# A minibinder against an Oceanospirillum phosphatase-domain protein

The binder covers a helical surface and its adjoining loops on a tyrosine-specific protein phosphatase domain-containing protein from Oceanospirillum. Hydrophobic side chains lie among polar and charged ones here, and the binder faces them with four β-strands.

Target sequence: MQTPLYIIEGFCSGQFAVMPRPDGSRNLAGDVDFIRRNGFDTVISFLTDQERKEHGLEHEENYCKSQGLSYLSFPMINGIAESDTDMVIFVSQLVELFHSDHKLLFHCDNGVGRSAVVLSLLADRLGICPDKAFEYISDAIGSPVPATPIQKQWVHSMSISDQDMECILPVGQS

Starting binder: MPLRLYLEGSKSKIYISKKDDGSIIVVAIINLRLKDEKGRKITVIITFFYKLRRENGKPPRLGKPYKVDIYIRRQ

Structure prediction before any mutation:
């Protein structure tokens, strides 16, 4: 069956999607073609090398490139980044891609953990505070994100929009 | 006719890590929340990227960033 692809509608209107890992054992080419047909041009994977080997995804990058897609990898072992600076630099690269009109698809294993963490950080840099980003991503997927309280707390700790609560309050005050 | 922008708030965050080769990576992000004369909100995010080398017997100097990103968004 087709791996689901969840288009984010609550912010940046259709420029982002989240999905579970492609089905590397059965239908990698079909899943990559589905991503392309939905208009996404960049695939971002948070799988480790071990996860890629276990799930038949060692050649995912080559399949993406053969379909004209870009592929970016940021392996995440513990569901959050091991280096805050590496993550901030990576998210800055994603902001650059967004402003260059690229449509970004994020995946990890199930789509509700690492992908939601990083997409929420990207959203933060685009002016969407973490709690709003979590809500919009959860609405698209149909389940709560990110997967754990530790991930949620880490996103808040990395937020620039959330430090003094101003991003939560409407400017108009009435 | 001059454009007038009013600062409503700002936030900044600095990230620092030491790499295995002894270099220090610093990333500084500044989020400026602005408003124009008509009350329209404008966000300016400025990111400075530094890579510092440790010199024996000297504290590292921040120096010149190797990259500066500036993004402007209207709500």
């Amino acid at each position: 069956m087709q791996t689901p692809l969840y288009i984010i509608e609550g912010f940046c209107s259709g420029q982002f999607a989240v999905m579970p890992r492609p089905d590397g054992s059965r239908n990698l080419a079909g899943d990559v073609d589905f991503i392309r047909r939905n208009g996404f041009d960049t695939v971002i994977s948070f799988l480790t090398d071990q996860e890629r080997k276990e799930h038949g995804l060692e050649h995912e990058e080559n399949y993406c490139k053969s379909q004209g897609l870009s592929y970016l990898s940021f392996p995440m072992i513990n569901g959050i980044a091991e280096s805050d600076t590496d993550m901030v630099i990576f998210v800055s690269q994603l902001v650059e891609l967004f402003h260059s009109d690229h449509k970004l698809l994020f995946h990890c294993d199930n789509g509700v953990g690492r992908s939601a963490v990083v997409l929420s950080l990207l959203a933060d840099r685009l002016g969407i505070c973490p709690d709003k980003a979590f809500e919009y991503i959860s609405d698209a997927i149909g389940s709560p994100v990110p997967a754990t309280p530790i991930q949620k707390q880490w996103v808040h700790s990395m937020s620039i929009s959330d430090q003094d609560m101003e991003c939560i309050l409407p400017v108009g005050q009435s | 006719m001059p454009l007038r922008l009013y600062l409503e708030g700002s936030k900044s965050k600095i990230y620092i890590s030491k790499k295995d080769d002894g270099s220090i990576i610093v990333v500084a992000i500044i989020n400026l929340r602005l408003k124009d004369e008509k009350g329209r909100k404008i966000t300016v995010i400025i990111t400075f990227f530094y890579k510092l080398r440790r010199e024996n017997g000297k504290p590292p100097r921040l120096g010149k960033p190797y990259k500066v990103d500036i993004y402007i968004r209207r709500q």

All structures are computed, and the verdicts reflect predictions rather than measured affinities. Each variant is built on and compared with the incumbent, the best design so far. Residues numbered up to 75 are the binder's, and higher numbers are the target's.

## 1. K19Y

Binder Lys19, on strand 1, forms a salt bridge with target Asp86. For the K19Y variant, binding probably improves, and it becomes the incumbent.

Tyr19 both hydrogen-bonds to Asp86 and packs against it, which may be worth more than a flexible lysine's charge pairing. The binder also shifts, so that Tyr15 meets Asp84 and loses its hydrogen bond to Arg125.

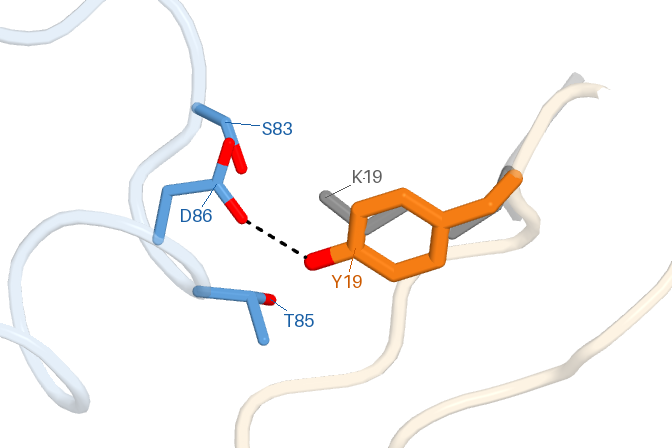
K19Y near target Ser83, Thr85 and Asp86, with the old side chain gray, the new one orange and target residues blue. Only one of the repeated predictions is pictured each time, with dashes for its possible hydrogen bonds; the discussion ignores those that don't recur across predictions.

## 2. M1P and N31R

Binder Met1, in a loop, has no lasting target contact. Asn31, on strand 2, packs against target Ile160 and hydrogen-bonds to its backbone. Together the mutations make predicted binding weaker, and both are dropped.

Pro1 stays clear of the target. Arg31 keeps the Ile160 contacts, reaches Ser161 and pairs with Asp162, while Lys11 loses its hydrogen bond to the Ser159 backbone. Neither mutation can be blamed alone.

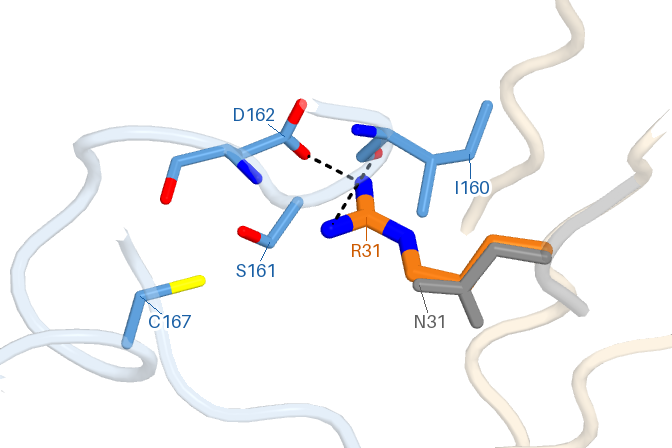
N31R near target Ile160, Ser161 and Asp162.

## 3. K64I

Binder Lys64 sits in a loop without consistent target contact. For the K64I variant, the computed strength of binding shrinks, so lysine stays.

Ile64 does not engage the target either, leaving the loss unexplained by contacts.

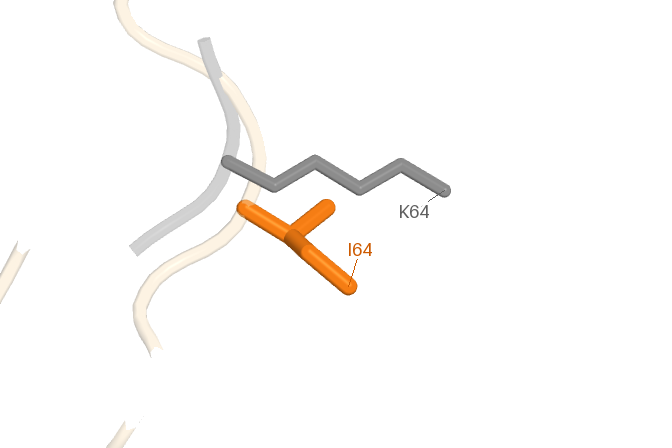
K64I, with no target residue close enough to draw.

## 4. Y15F

Binder Tyr15, on strand 1, packs against target Asp84, Thr85, Val88 and Met158 and hydrogen-bonds to the Met158 backbone. The variant is predicted to associate about as readily as the incumbent and is not kept.

Phe15 preserves the packing but lacks the hydroxyl for that bond. Ile29 and Thr47 pick up contacts with Arg125, possibly compensating.

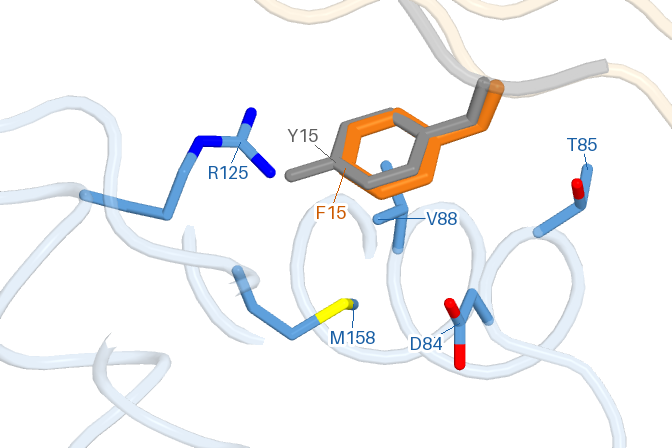
Y15F among target Asp84, Thr85, Val88, Arg125 and Met158.

## 5. S12I and K35E

Neither binder Ser12, on strand 1, nor Lys35, on strand 2, holds a contact with the target. With both mutations, binding probably improves, and this variant becomes the incumbent.

Ile12 only grazes target Ile160, and Glu35 stays out of contact. Thr47 gains a hydrogen bond to Arg125, Ile45 leaves Ile160, and binder Asp69 no longer lies near the like-charged Glu96. The benefit may be indirect and cannot be assigned to either mutation.

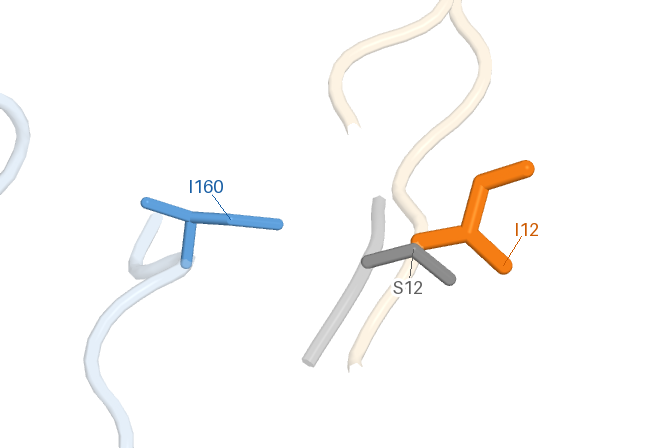
S12I beside target Ile160.

## 6. Q75N

Binder Gln75, the C-terminal residue, has no stable target contact. Q75N makes predicted binding essentially no different and is not adopted.

Asn75 is similarly unengaged, so shortening this amide probably matters little.

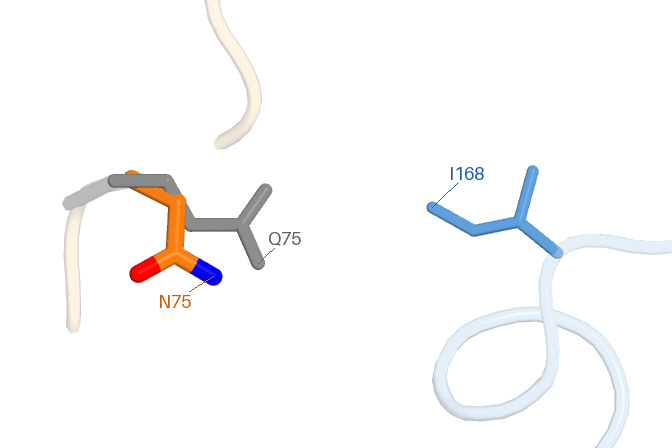
Q75N near target Ile168.

## 7. Y15F

In the current incumbent, binder Tyr15 packs against target Asp84, Thr85, Val88 and Met158 without a steady hydrogen bond. For this Y15F variant, the modelled strength of binding shrinks, and tyrosine stays.

Phe15 touches the same residues, while Asp69 returns toward Glu96. The local contacts do not explain why a mutation tolerated earlier is costly in this background.

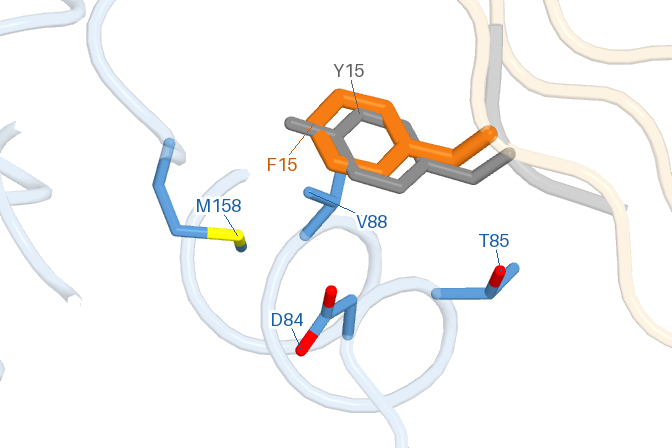
Y15F among target Asp84, Thr85, Val88 and Met158.

## 8. K11R

Binder Lys11, on strand 1, hydrogen-bonds to the target's Ser159 backbone, packs against Ile160 and forms a salt bridge with Asp162. The variant is expected to associate about as readily as the incumbent, which stands.

Arg11 loses only the salt bridge, suggesting that this charge pair is dispensable.

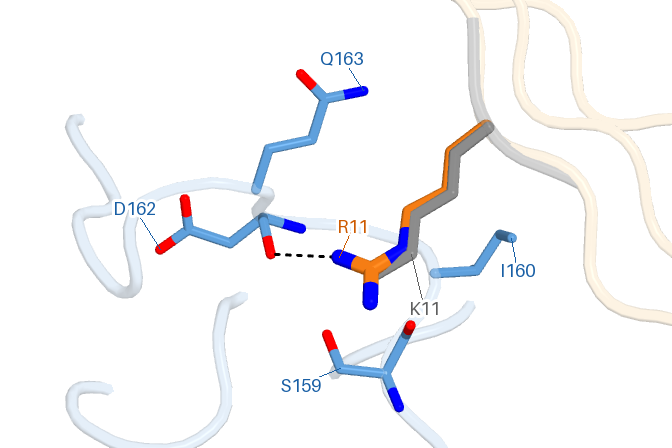
K11R near target Ser159, Ile160, Asp162 and Gln163.

## 9. N31R

Binder Asn31 rests against target Ile160 and hydrogen-bonds to its backbone. With N31R alone, binding probably deteriorates, so asparagine stays.

Arg31 touches Ile160 and Ser161 without the hydrogen bond. That bond survived in variant 2, which also fared worse, so arginine's size may be the broader problem beside this loop.

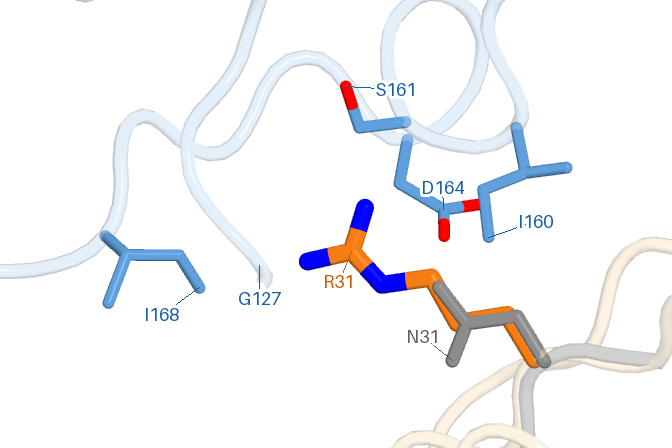
N31R near target Ile160, Ser161 and Asp164.

## 10. K13E and D69I

Binder Lys13, on strand 1, hydrogen-bonds to the target's Ser157 backbone and packs against Ile160. Asp69, on strand 4, just brushes Ser92. The pair makes predicted binding much weaker and is discarded.

Glu13 still touches Ile160 but cannot donate a hydrogen bond to a backbone carbonyl. Ile69 packs against Ser92 and Glu96. The binder shifts, losing the Ile25–Thr85, Thr47–Arg125 and Tyr71–Val95 contacts. A new negative charge facing an acidic region could contribute, though neither mutation is isolated.

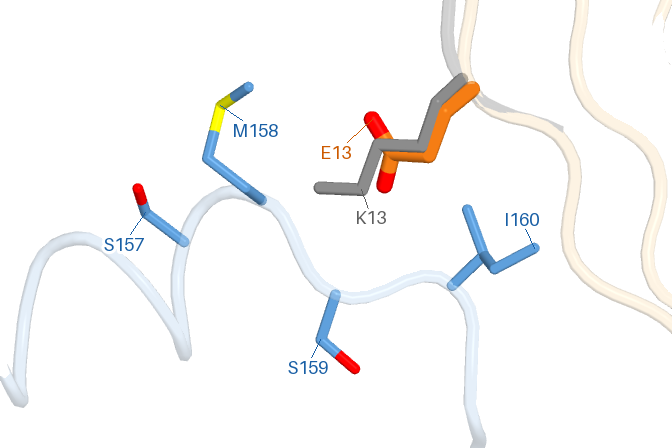
K13E near target Ser157, Met158, Ser159 and Ile160.

## 11. Y15F and N31R

Binder Tyr15 covers the target patch around Val88 and Met158, while Asn31 packs against and hydrogen-bonds to Ile160. For the double variant, the computed strength of binding shrinks, and the incumbent stands.

Phe15 retains the packing, Arg31 loses the hydrogen bond, and Ile29 leaves Val88, although Arg33 gains a salt bridge to Asp162. The result agrees with each mutation's separate cost in this background.

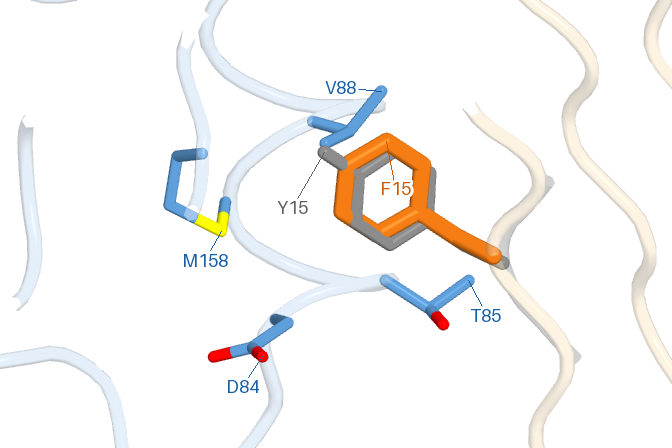
Y15F among target Asp84, Thr85, Val88 and Met158.

## 12. Y15K

The ring of binder Tyr15 lies against target Asp84, Thr85, Val88 and Met158. The variant is predicted to associate far less readily than the incumbent and is dropped.

Lys15 pairs with Asp84 and hydrogen-bonds to the Ser157 backbone, but gives up Thr85 and Val88. The Val27–Ile89 and Tyr71–Val95 contacts also disappear. As phenylalanine costs much less, this partly hydrophobic patch probably needs a broad ring more than a charge.

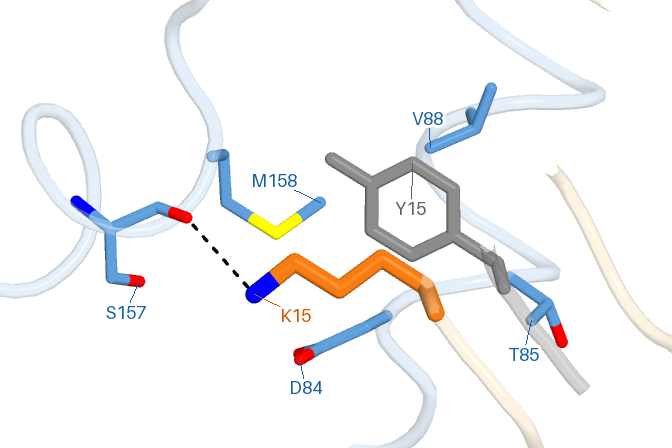
Y15K among target Asp84, Thr85, Val88, Ser157 and Met158.

## 13. N31R and Q75N

Binder Asn31 packs against target Ile160 and hydrogen-bonds to its backbone, while Gln75 has no regular partner. With both mutations, binding probably deteriorates sharply, and neither is kept.

Arg31 retains the Ile160 contacts and pairs with Asp164, and Asn75 remains free. The Ile25–Thr85 and Tyr71–Val95 contacts are lost. The single variants point to Arg31 as the likelier cause but do not explain so large a drop.

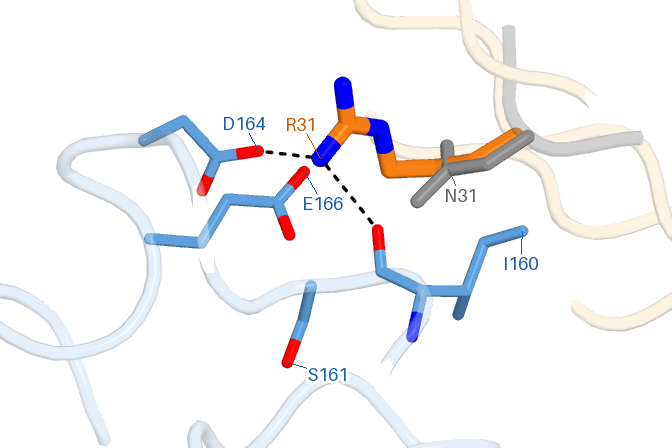
N31R near target Ile160, Ser161, Asp164 and Glu166.

## 14. S17A

Binder Ser17, on strand 1, packs against and hydrogen-bonds to target Thr85. S17A makes predicted binding weaker, so serine stays.

Ala17 still touches Thr85 but cannot form the bond, and the Ile25–Thr85 and Phe49–Ile89 contacts lapse. The hydroxyl probably helps seat the sheet on this helix.

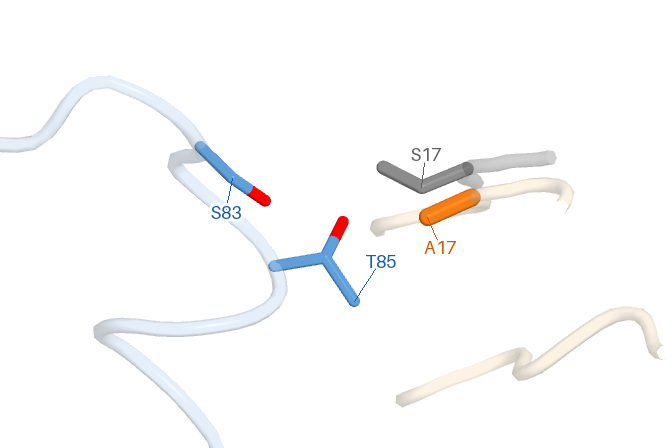
S17A near target Ser83 and Thr85.

## 15. I29L and Q75N

Binder Ile29, on strand 2, packs against target Val88 and Ile160, while Gln75 is unengaged. The modelled strength of binding persists at about the same level, and neither mutation is adopted.

Leu29 keeps Ile160 and trades Val88 for Arg125, and Asn75 finds no partner. Either hydrophobic isomer appears to fit at position 29.

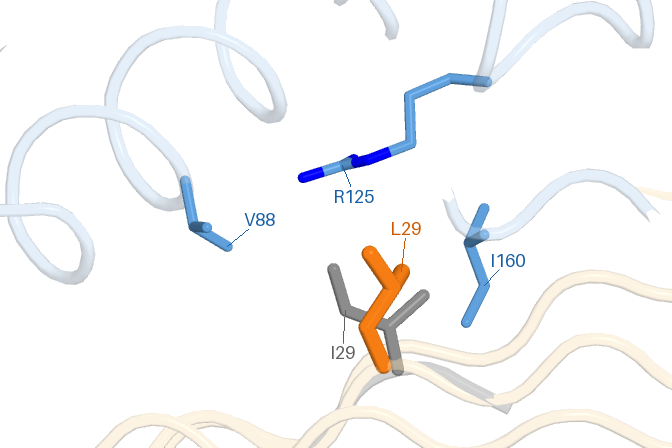
I29L among target Val88, Arg125 and Ile160.

## 16. Y19K and R33N

Binder Tyr19 packs against and hydrogen-bonds to target Asp86. Arg33, on strand 2, has no steady contact in the incumbent. The variant is expected to associate less readily and is set aside.

Lys19 restores the original salt bridge, and Asn33 stays unengaged. The Ser17–Thr85 and Thr47–Arg125 hydrogen bonds disappear. This fits the preference for tyrosine in variant 1, although R33N may contribute.

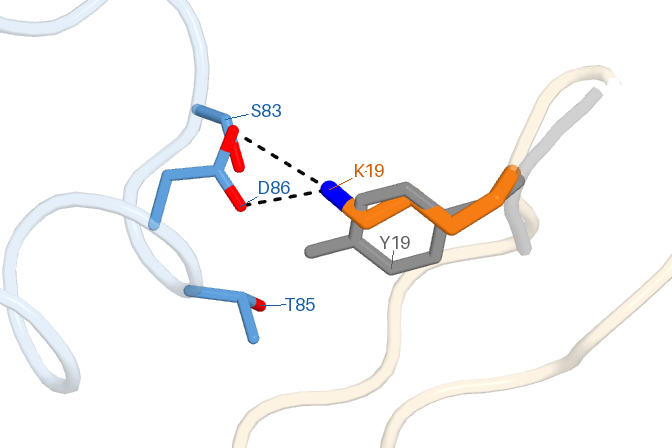
Y19K near target Ser83, Thr85 and Asp86.

## 17. K11R and F49D

Binder Lys11 contacts target Ser159, Ile160 and Asp162. Phe49, on strand 3, packs against Ile89 and Ser92. For this variant, binding probably deteriorates greatly, and both mutations are dropped.

Arg11 keeps only its Ile160 packing, Asp49 merely skims Ser92, and Tyr71 leaves Val95. Since K11R alone is tolerated, the likely cause is replacing a ring with a short, charged side chain opposite hydrophobic Ile89.

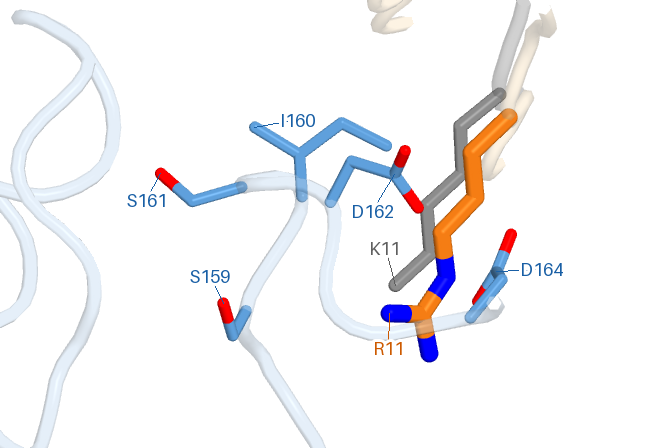
K11R near target Ser159, Ile160 and Asp162.

## The best design

Variant 5, carrying S12I, K19Y and K35E, is the best overall. It is predicted to bind better than the starting design, and its interface is modelled with confidence.

Final binder: MPLRLYLEGSKIKIYISKYDDGSIIVVAIINLRLEDEKGRKITVIITFFYKLRRENGKPPRLGKPYKVDIYIRRQ

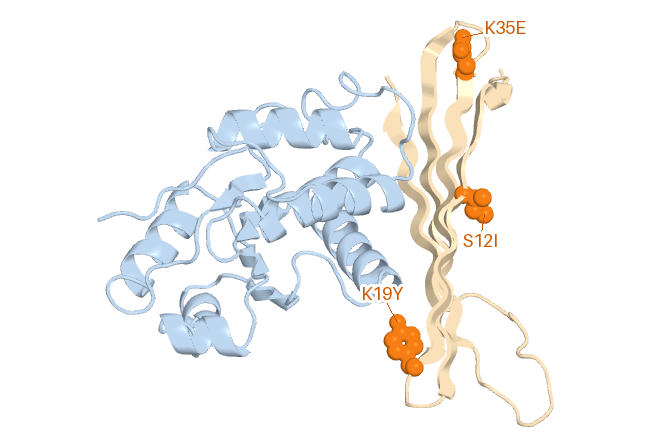
The final complex, with the target pale blue, the binder pale orange and the mutated side chains as orange spheres.

## What this target wants

The predictions favor hydrophobic cover over target Val88, Ile89, Met158 and Ile160. That means aromatic rings at binder positions 15 and 49, preferably tyrosine at 15, and isoleucine or leucine at 29. They also favor hydroxyl groups at the start of the helix, with Ser17 facing Thr85 and Tyr19 facing Asp86.

Along the target's Ser157–Ile160 stretch, the models favor backbone hydrogen bonds from Lys13, a compact Asn31, and lysine or arginine at 11. Ile25, Val27, Thr47, Lys67, Tyr71 and Arg73 complete the modelled interface but are untested by mutation. Tyr71 loses target Val95 in every large predicted drop, so that contact appears worth preserving.

The predictions disfavor lysine at 15, arginine at 31, alanine at 17, the K13E and D69I pair, and probably aspartate at 49. On this surface, they do not reward a new salt bridge that comes at the expense of packing.